# A Helical Minibinder for Copper Resistance Protein C

The binder covers a patch of β-strands and adjoining loops on copper resistance protein C, from Gammaproteobacteria. This surface mixes nonpolar side chains with charged and hydroxyl-bearing ones, and the 78-residue minibinder lays two helices against it.

Target sequence: MTASAHNVLKSSIPADGSTLERSPSELALDFNGQVRLVKLSLKRSDESIDVGFKPDLTAATSFVVPVPELASGTYSLEFSVIGEDGHTVAGHFNFGIGMPAAHAESGH

Starting binder sequence: SVKLARDFYESLRDYAIKNPGIPSEALRRDLRMYFRAYTREVLKDEPMSEKERREFLRAMAKYAIEIEKVLEELEKLQ

Backbone model:
Amino acid sequence: MTASAHNVLKSSIPADGSTLERSPSELALDFNGQVRLVKLSLKRSDESIDVGFKPDLTAATSFVVPVPELASGTYSLEFSVIGEDGHTVAGHFNFGIGMPAAHAESGH
Amino acid sequence: SVKLARDFYESLRDYAIKNPGIPSEALRRDLRMYFRAYTREVLKDEPMSEKERREFLRAMAKYAIEIEKVLEELEKLQ
């Protein structure tokens, strides 16, 4: 059980606990202060999804992470940051992707 | 994996180059701390065989040496 991550993470897109109708093309993380995003992984249930993440140790308050097309399901984004004080903080947020409303078989 | 170590080293190197105004002792402490933090997070979260774990740790140790060389070069520019 962890309560750690939400103390430094101000907001995210998708918002923690939300459900989107369709896969986003990217995720966004907004932190309460300058942090360095050093680790990030995305999981659907327990299956890891490779998002091609590479650490960028430039301090920032906001990060955008491109993602592949995400199937319907429940997702957890897990991250680790190094804060302004030099300490590492791990955290996560969850979101869902609902049934693709417009994607039956067209593919267009 | 060894790619994770390489990617992290490159990020640290780029960070050090972009921040030449930080005193070298402070930067050196920060980079060592970042190496430790990243190593812990990878070992905690990544399923790895014993062989993969050893290869990762060996790569991280190698890159810790390489980053010290970068810091020495940056100190010469001070």
């Amino acid at each position: 059980m962890t309560a750690s991550a939400h103390n430094v993470l101000k907001s995210s897109i998708p918002a923690d606990g939300s459900t989107l109708e369709r896969s986003p093309s990217e995720l966004a993380l907004d932190f309460n202060g300058q942090v360095r995003l050093v680790k990030l992984s995305l999981k659907r249930s327990d299956e890891s999804i490779d998002v091609g993440f590479k650490p960028d140790l430039t301090a920032a308050t906001s990060f955008v992470v491109p993602v592949p097309e995400l199937a319907s399901g429940t997702y957890s984004l897990e991250f680790s940051v190094i804060g302004e004080d030099g300490h590492t903080v791990a955290g996560h947020f969850n979101f869902g992707i609902g049934m693709p409303a417009a994607h039956a078989e067209s593919g267009h | 994996s060894v790619k994770l170590a390489r990617d992290f080293y490159e990020s640290l190197r780029d960070y050090a180059i972009k921040n030449p105004g930080i005193p070298s002792e402070a930067l050196r402490r920060d980079l060592r701390m970042y190496f430790r933090a990243y190593t812990r997070e990878v070992l905690k979260d990544e399923p790895m065989s014993e062989k993969e774990r050893r290869e990762f740790l060996r790569a991280m140790a190698k890159y810790a040496i390489e980053i010290e060389k970068v810091l020495e070069e940056l100190e010469k520019l001070q």

Helix 1 of the binder meets the target loop carrying Pro55 and Leu57, while helix 2 crosses the strands carrying Arg36, Val38, Lys39 and Ile82. All structures and binding changes described here are computed, and none is measured in the laboratory. Each candidate is a mutation of the binder, made in the running best and compared with it.

## The Pro55 loop and the neighbouring strands

The first candidate is Ser11Ala, in helix 1. Ser11 rests against the target's Pro55 and forms a hydrogen bond to its backbone. Against the starting design, the variant wins on predicted affinity by a wide margin. Ala11 keeps the proline contact without the hydrogen bond. Elsewhere, binder Ala37 now meets target Ile82, and binder Asp45 loses its salt bridge to target Lys39. A methyl group probably suits the proline ring better than a hydroxyl that must shed water to bind. Ser11Ala is carried forward.

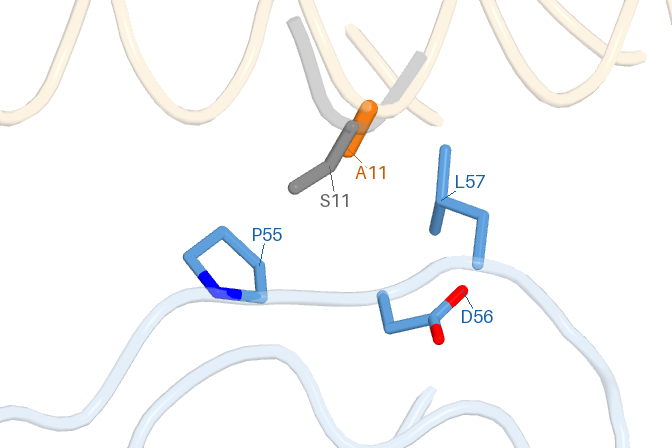
Ser11Ala is shown with the old side chain in gray, the new one in orange, and target Pro55, Asp56 and Leu57 in blue. Here and below, any dashes link polar atoms that lie close in one sampled model; the discussion ignores those that don't recur across predictions.

Tyr34Lys replaces a helix 2 residue that hydrogen-bonds to the target's Arg36 and lies against Arg36, Leu57 and Ile82. Given this mutation, predicted binding drops sharply. No reliable bound arrangement emerges. Lysine lacks the broad ring that spans loop and strands, and its positive charge may repel the arginine.

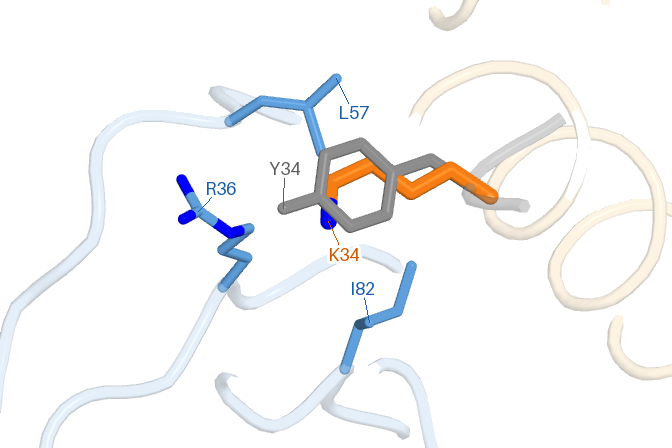
Tyr34Lys is laid onto the earlier design's pose, beside target Arg36, Leu57 and Ile82.

Leu12Met alters a helix 1 residue in contact with the target's Leu57. Under this mutation, modelled binding is much better. Met12 touches the same leucine, so the contacts alone do not explain the gain, although a flexible, unbranched chain may fit more comfortably. The running best becomes Ser11Ala+Leu12Met.

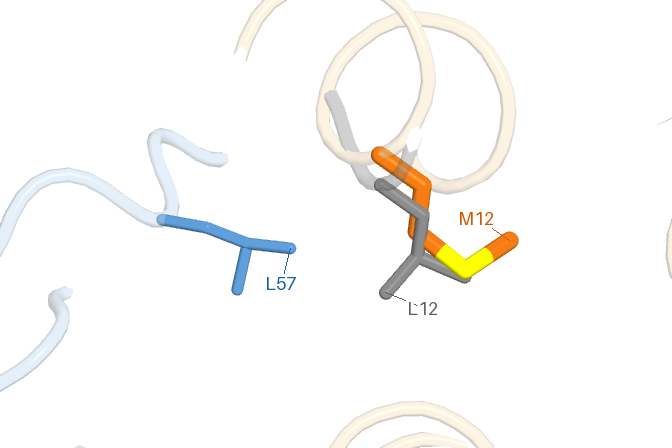
Leu12Met is shown next to target Leu57.

Met33Gln changes a helix 2 side chain that leans on Gly86, in the target's strands. According to the prediction, it makes the binder about equally good at holding the target. Gln33 only grazes target Ile82 and Gly86, and binder Tyr38 loses contact with target Val38. The methionine's contact seems to contribute little, and the running best is unchanged.

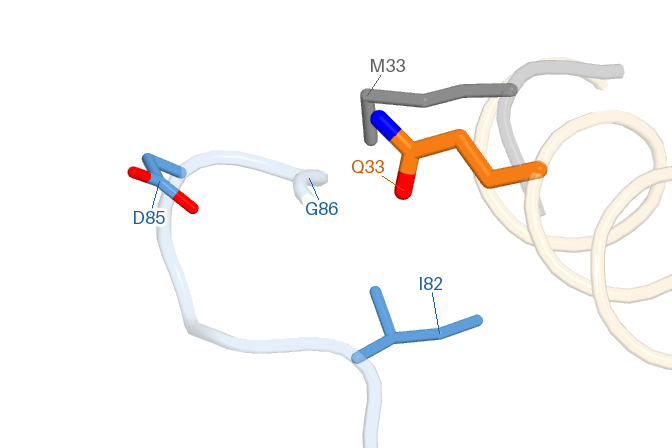
Met33Gln is shown with target Ile82, Asp85 and Gly86.

## Helix 1 along the loop, and a site outside the contact surface

Ala11Val adds two methyl groups to the side chain resting on target Pro55. Against the running best, the variant loses heavily on predicted affinity. The binder can no longer be placed on the target with confidence. The likely cause is crowding where the helix approaches the loop, perhaps compounded by valine's lower preference for helices.

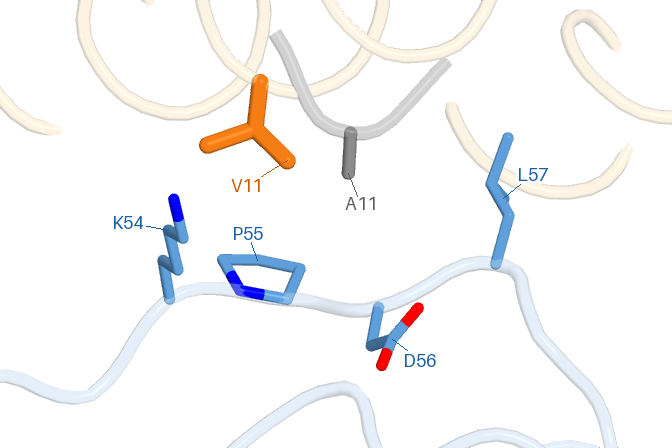
Ala11Val is shown beside target Lys54, Pro55, Asp56 and Leu57.

Tyr15Val replaces a helix 1 ring that, in the running best, lies against the target's Leu57 and Thr58. Computed binding drops steeply. Val15 touches target Asp56 and Leu57, and other contacts shift: binder Met12 and Leu31 gain target Pro55 and Leu57, respectively, while binder Asp7 leaves Pro55 and binder Tyr34 no longer lies against target Arg36. The shorter side chain apparently lets the binder settle into a less favorable position.

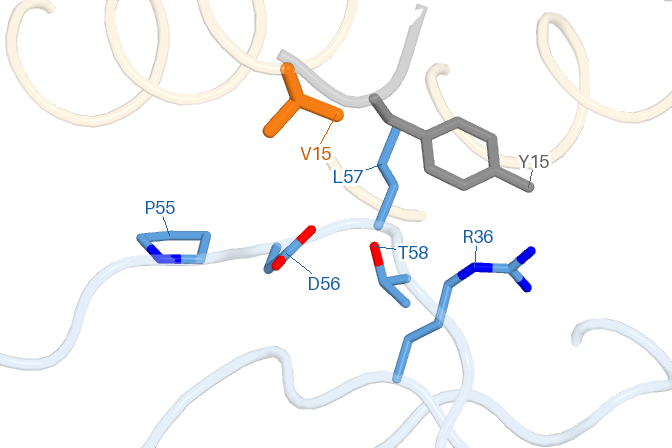
Tyr15Val is shown with target Arg36 and the loop from Pro55 to Thr58.

Ala11Met puts a long, flexible chain in place of the methyl group touching target Pro55. Under this mutation, predicted binding is far worse, and the bound position is uncertain. Because methionine is unbranched and forms helices readily, the result points to size as the problem it shares with valine.

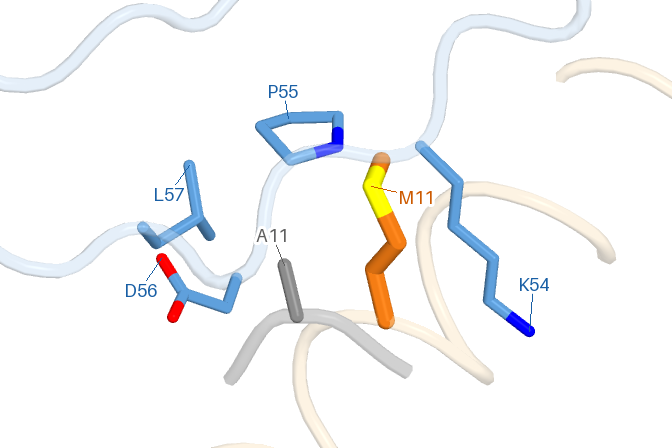
Ala11Met is shown with target Lys54, Pro55, Asp56 and Leu57.

Leu27Lys changes a helix 2 residue that makes no consistent contact with the target. According to the prediction, it makes the binder worse at holding the target. Lys27 has no regular partner on the target either, so the interface contacts offer no explanation. The leucine may help support the binder's own fold.

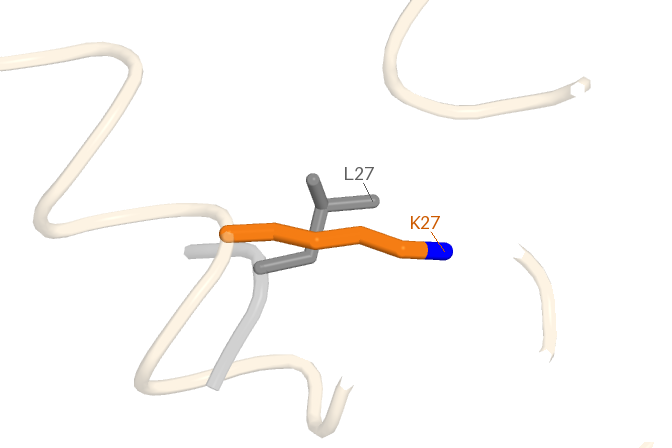
Leu27Lys is shown with no target residue near enough to be drawn.

Ala11Leu places a branched hydrophobic side chain where alanine meets target Pro55. The variant loses to the running best on predicted affinity by a large margin. No dependable complex is modelled, which suggests that extra nonpolar surface is of no use without room to hold it.

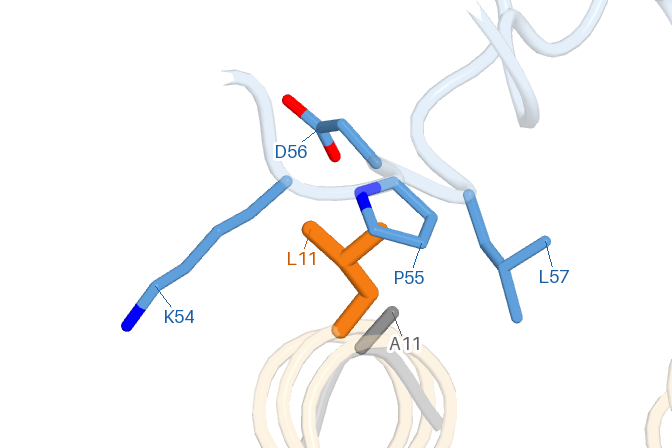
Ala11Leu is superimposed on the earlier design's pose, near target Lys54, Pro55, Asp56 and Leu57.

## Helix 2 across the strands

Asp45Val sits at the end of helix 2, where the aspartate now only brushes the target's Lys39, Ser80 and Ala90. Given this mutation, predicted binding rises. Val45 settles against Lys39. Lysine has a long hydrocarbon stem beneath its charge, and a nonpolar neighbour probably gains more there than a poorly paired carboxylate. The running best becomes Ser11Ala+Leu12Met+Asp45Val.

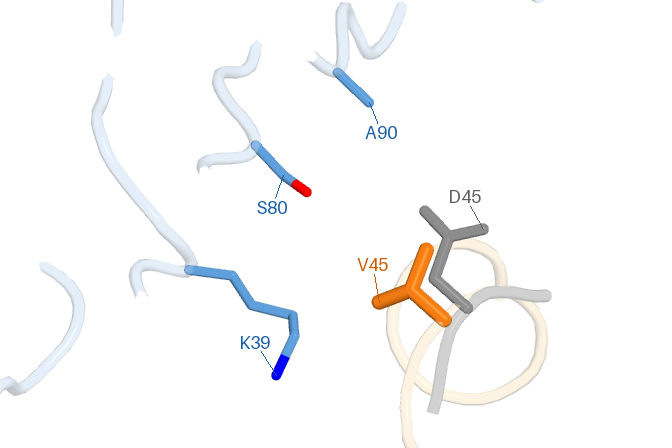
Asp45Val is shown with target Lys39, Ser80 and Ala90.

Tyr34Glu substitutes an acid for the tyrosine that hydrogen-bonds to target Arg36 and also covers Leu57 and Ile82. Under this mutation, modelled binding is much worse, with no well-defined placement of the binder. Glutamate could in principle pair with arginine, but both charges fare poorly here, so loss of the aromatic side chain is the likelier common cause.

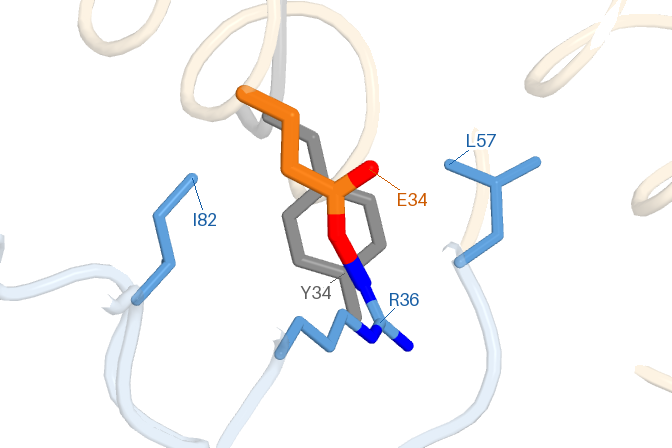
Tyr34Glu is shown among target Arg36, Leu57 and Ile82.

Met33Ser shortens the side chain that rests on target Gly86. The prediction leaves the binder neither appreciably better nor worse at holding the target. Ser33 makes no lasting contact with it, again suggesting that this contact is dispensable. Met33 stays in the running best.

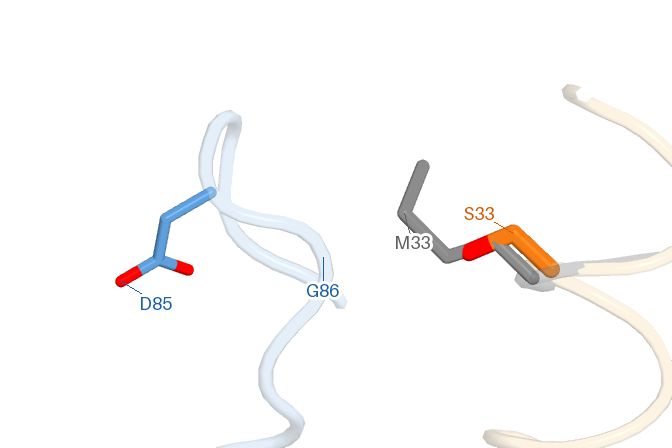
Met33Ser is shown near target Asp85 and Gly86.

## The alanines facing Pro55 and Ile82

Ala11Phe introduces an aromatic ring at the alanine touching target Pro55. Against the running best, the variant loses badly on predicted affinity, and its position on the target is unresolved. Aromatic rings often stack well on proline, but this site appears too narrow for one.

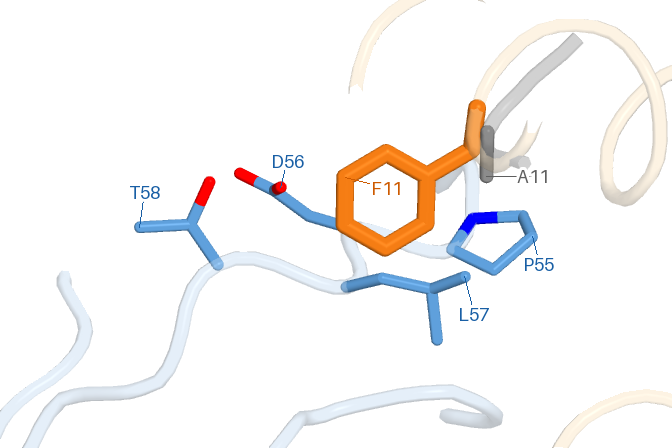
Ala11Phe is laid onto the earlier design's pose, with target Pro55, Asp56, Leu57 and Thr58.

Ala11Val is now made in the design containing Val45, again changing the residue against target Pro55. Predicted binding drops sharply, and no trustworthy bound arrangement results. The added contact on helix 2 does not seem to offset crowding on helix 1.

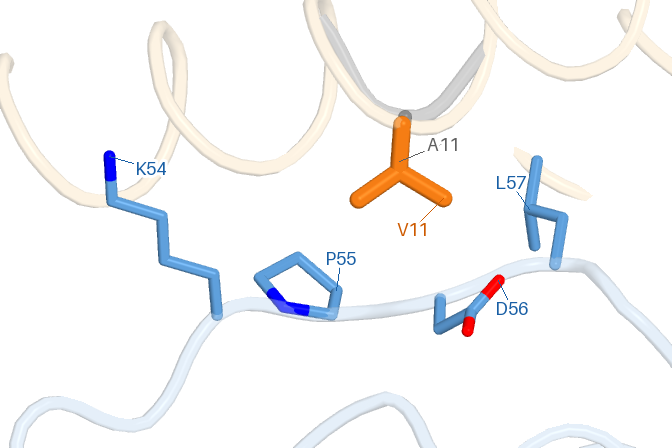
Ala11Val is superimposed on the earlier design's pose, beside target Lys54, Pro55, Asp56 and Leu57.

Ala37Thr adds a hydroxyl and a methyl group to a helix 2 residue that sits against target Ile82. Under this mutation, computed binding is far worse. Yet Thr37 keeps that contact and hydrogen-bonds to the backbone of target Gly86, while binder Phe8 and Glu46 gain packing against target Val38 and Lys39, respectively. These additions do not explain the loss. Threonine branches close to the backbone and may strain the helix or its seating on the strands.

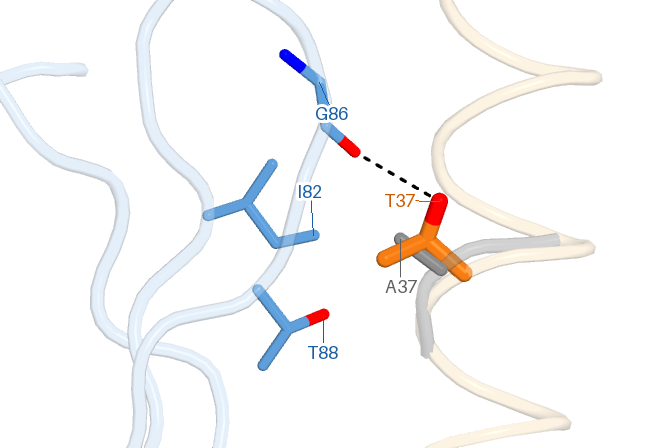
Ala37Thr is shown with target Ile82, Gly86 and Thr88.

## Around Pro55, Leu57 and Gly86

Asp7Glu lengthens by one carbon an acidic helix 1 side chain that touches target Pro55. According to the prediction, the binder holds the target about as well as before. Glu7 retains both the contact and the charge, so the extra length probably finds room. The running best keeps Asp7.

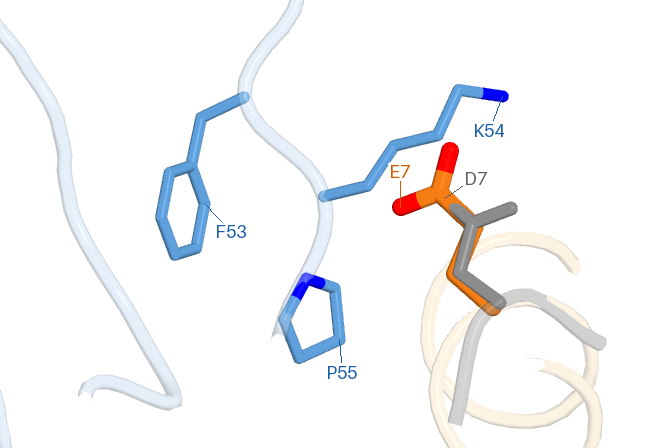
Asp7Glu is shown beside target Phe53, Lys54 and Pro55.

Met12Phe exchanges the flexible chain against target Leu57 for an aromatic ring. The variant falls far behind the running best on predicted affinity. Phe12 still meets Leu57, but binder Phe8, one helical turn away, loses its contacts with target Pro55 and Leu57. The rigid ring probably displaces its neighbour.

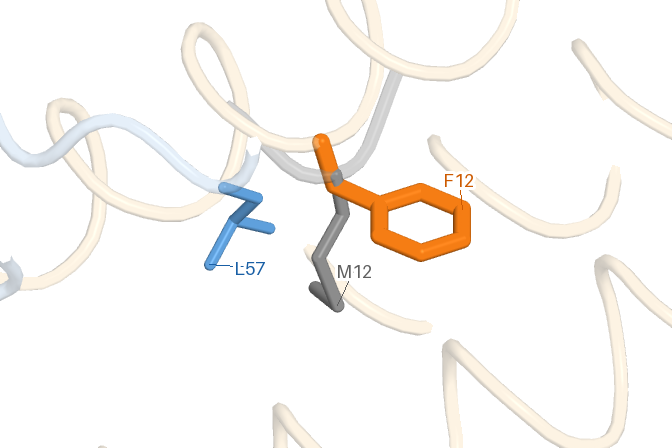
Met12Phe is shown next to target Leu57.

Ala11Leu, this time in the presence of Val45, replaces the methyl group on target Pro55. Given this mutation, modelled binding drops steeply. The complex cannot be predicted with confidence, consistent with the same lack of space inferred for the other large residues here.

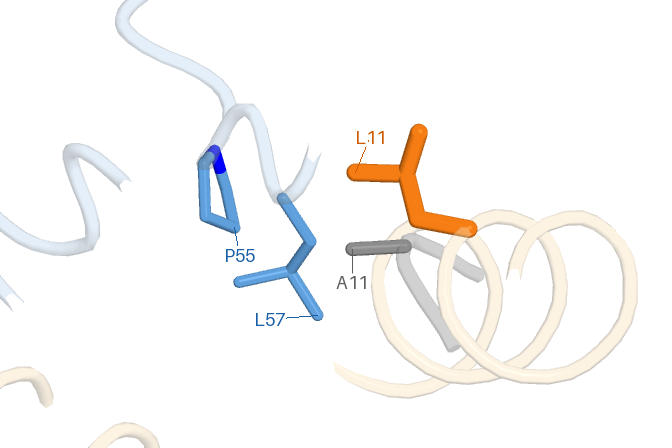
Ala11Leu is shown with target Pro55 and Leu57.

Met33Glu brings a negative charge to the position that leans on target Gly86. Under this mutation, predicted binding is essentially unaffected. Glu33 makes only glancing contact with the glycine. As with glutamine and serine, the site behaves like a tolerant edge of the interface, and the mutation is not carried forward.

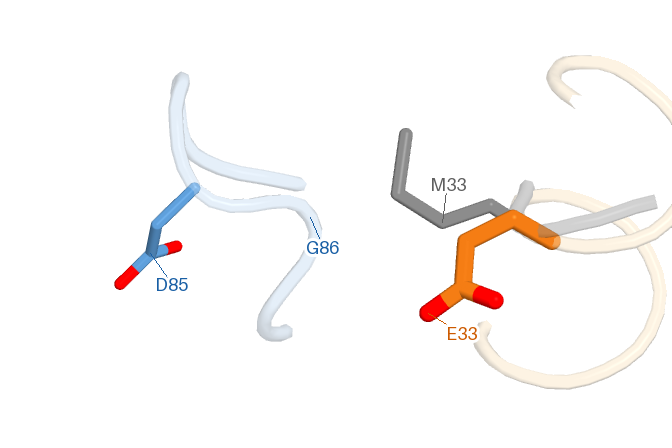
Met33Glu is shown near target Asp85 and Gly86.

## The interface as a whole

The best design overall is Ser11Ala+Leu12Met+Asp45Val. Its predicted binding is far better than that of the starting design, and its interface is modelled with confidence.

Final binder sequence: SVKLARDFYEAMRDYAIKNPGIPSEALRRDLRMYFRAYTREVLKVEPMSEKERREFLRAMAKYAIEIEKVLEELEKLQ

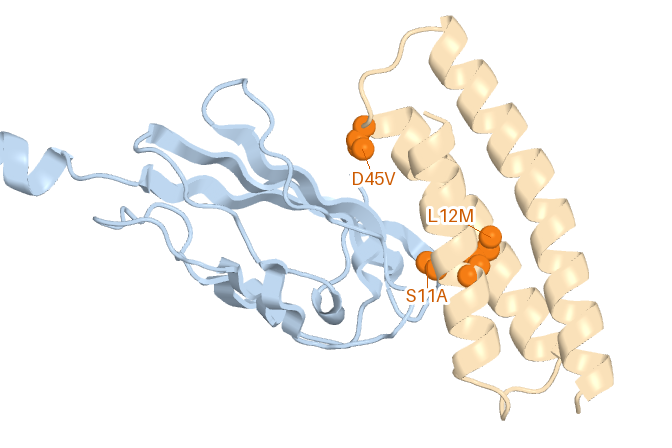
The whole final complex is shown with the target in pale blue, the binder in pale orange, and the side chains that differ from the start as orange spheres.

Along the target's loop, the predictions favor a close nonpolar fit. Binder position 11 does best with alanine against target Pro55: serine ranks well below it, as do valine, leucine, methionine and phenylalanine. Against target Leu57, position 12 prefers flexible methionine to leucine or phenylalanine, and position 15 prefers tyrosine to the shorter valine. Binder Phe8 touches both loop residues, although its role is not tested directly.

On the strands, the predictions favor binder Tyr34, which links target Arg36, Leu57 and Ile82, together with a small Ala37 against Ile82 and a nonpolar Val45 beside Lys39. Binder Tyr38 meets target Val38, Glu41 hydrogen-bonds to target Ser80, and Glu46 forms a salt bridge with target Lys39, but these are not varied. Binder position 33 accepts several polar residues, and position 7 accepts either acid.

The changes to avoid, on these predictions, are added bulk at binder position 11, phenylalanine at 12, valine at 15, lysine at 27, a charge in place of the ring at 34, and threonine at 37, even though it adds a hydrogen bond.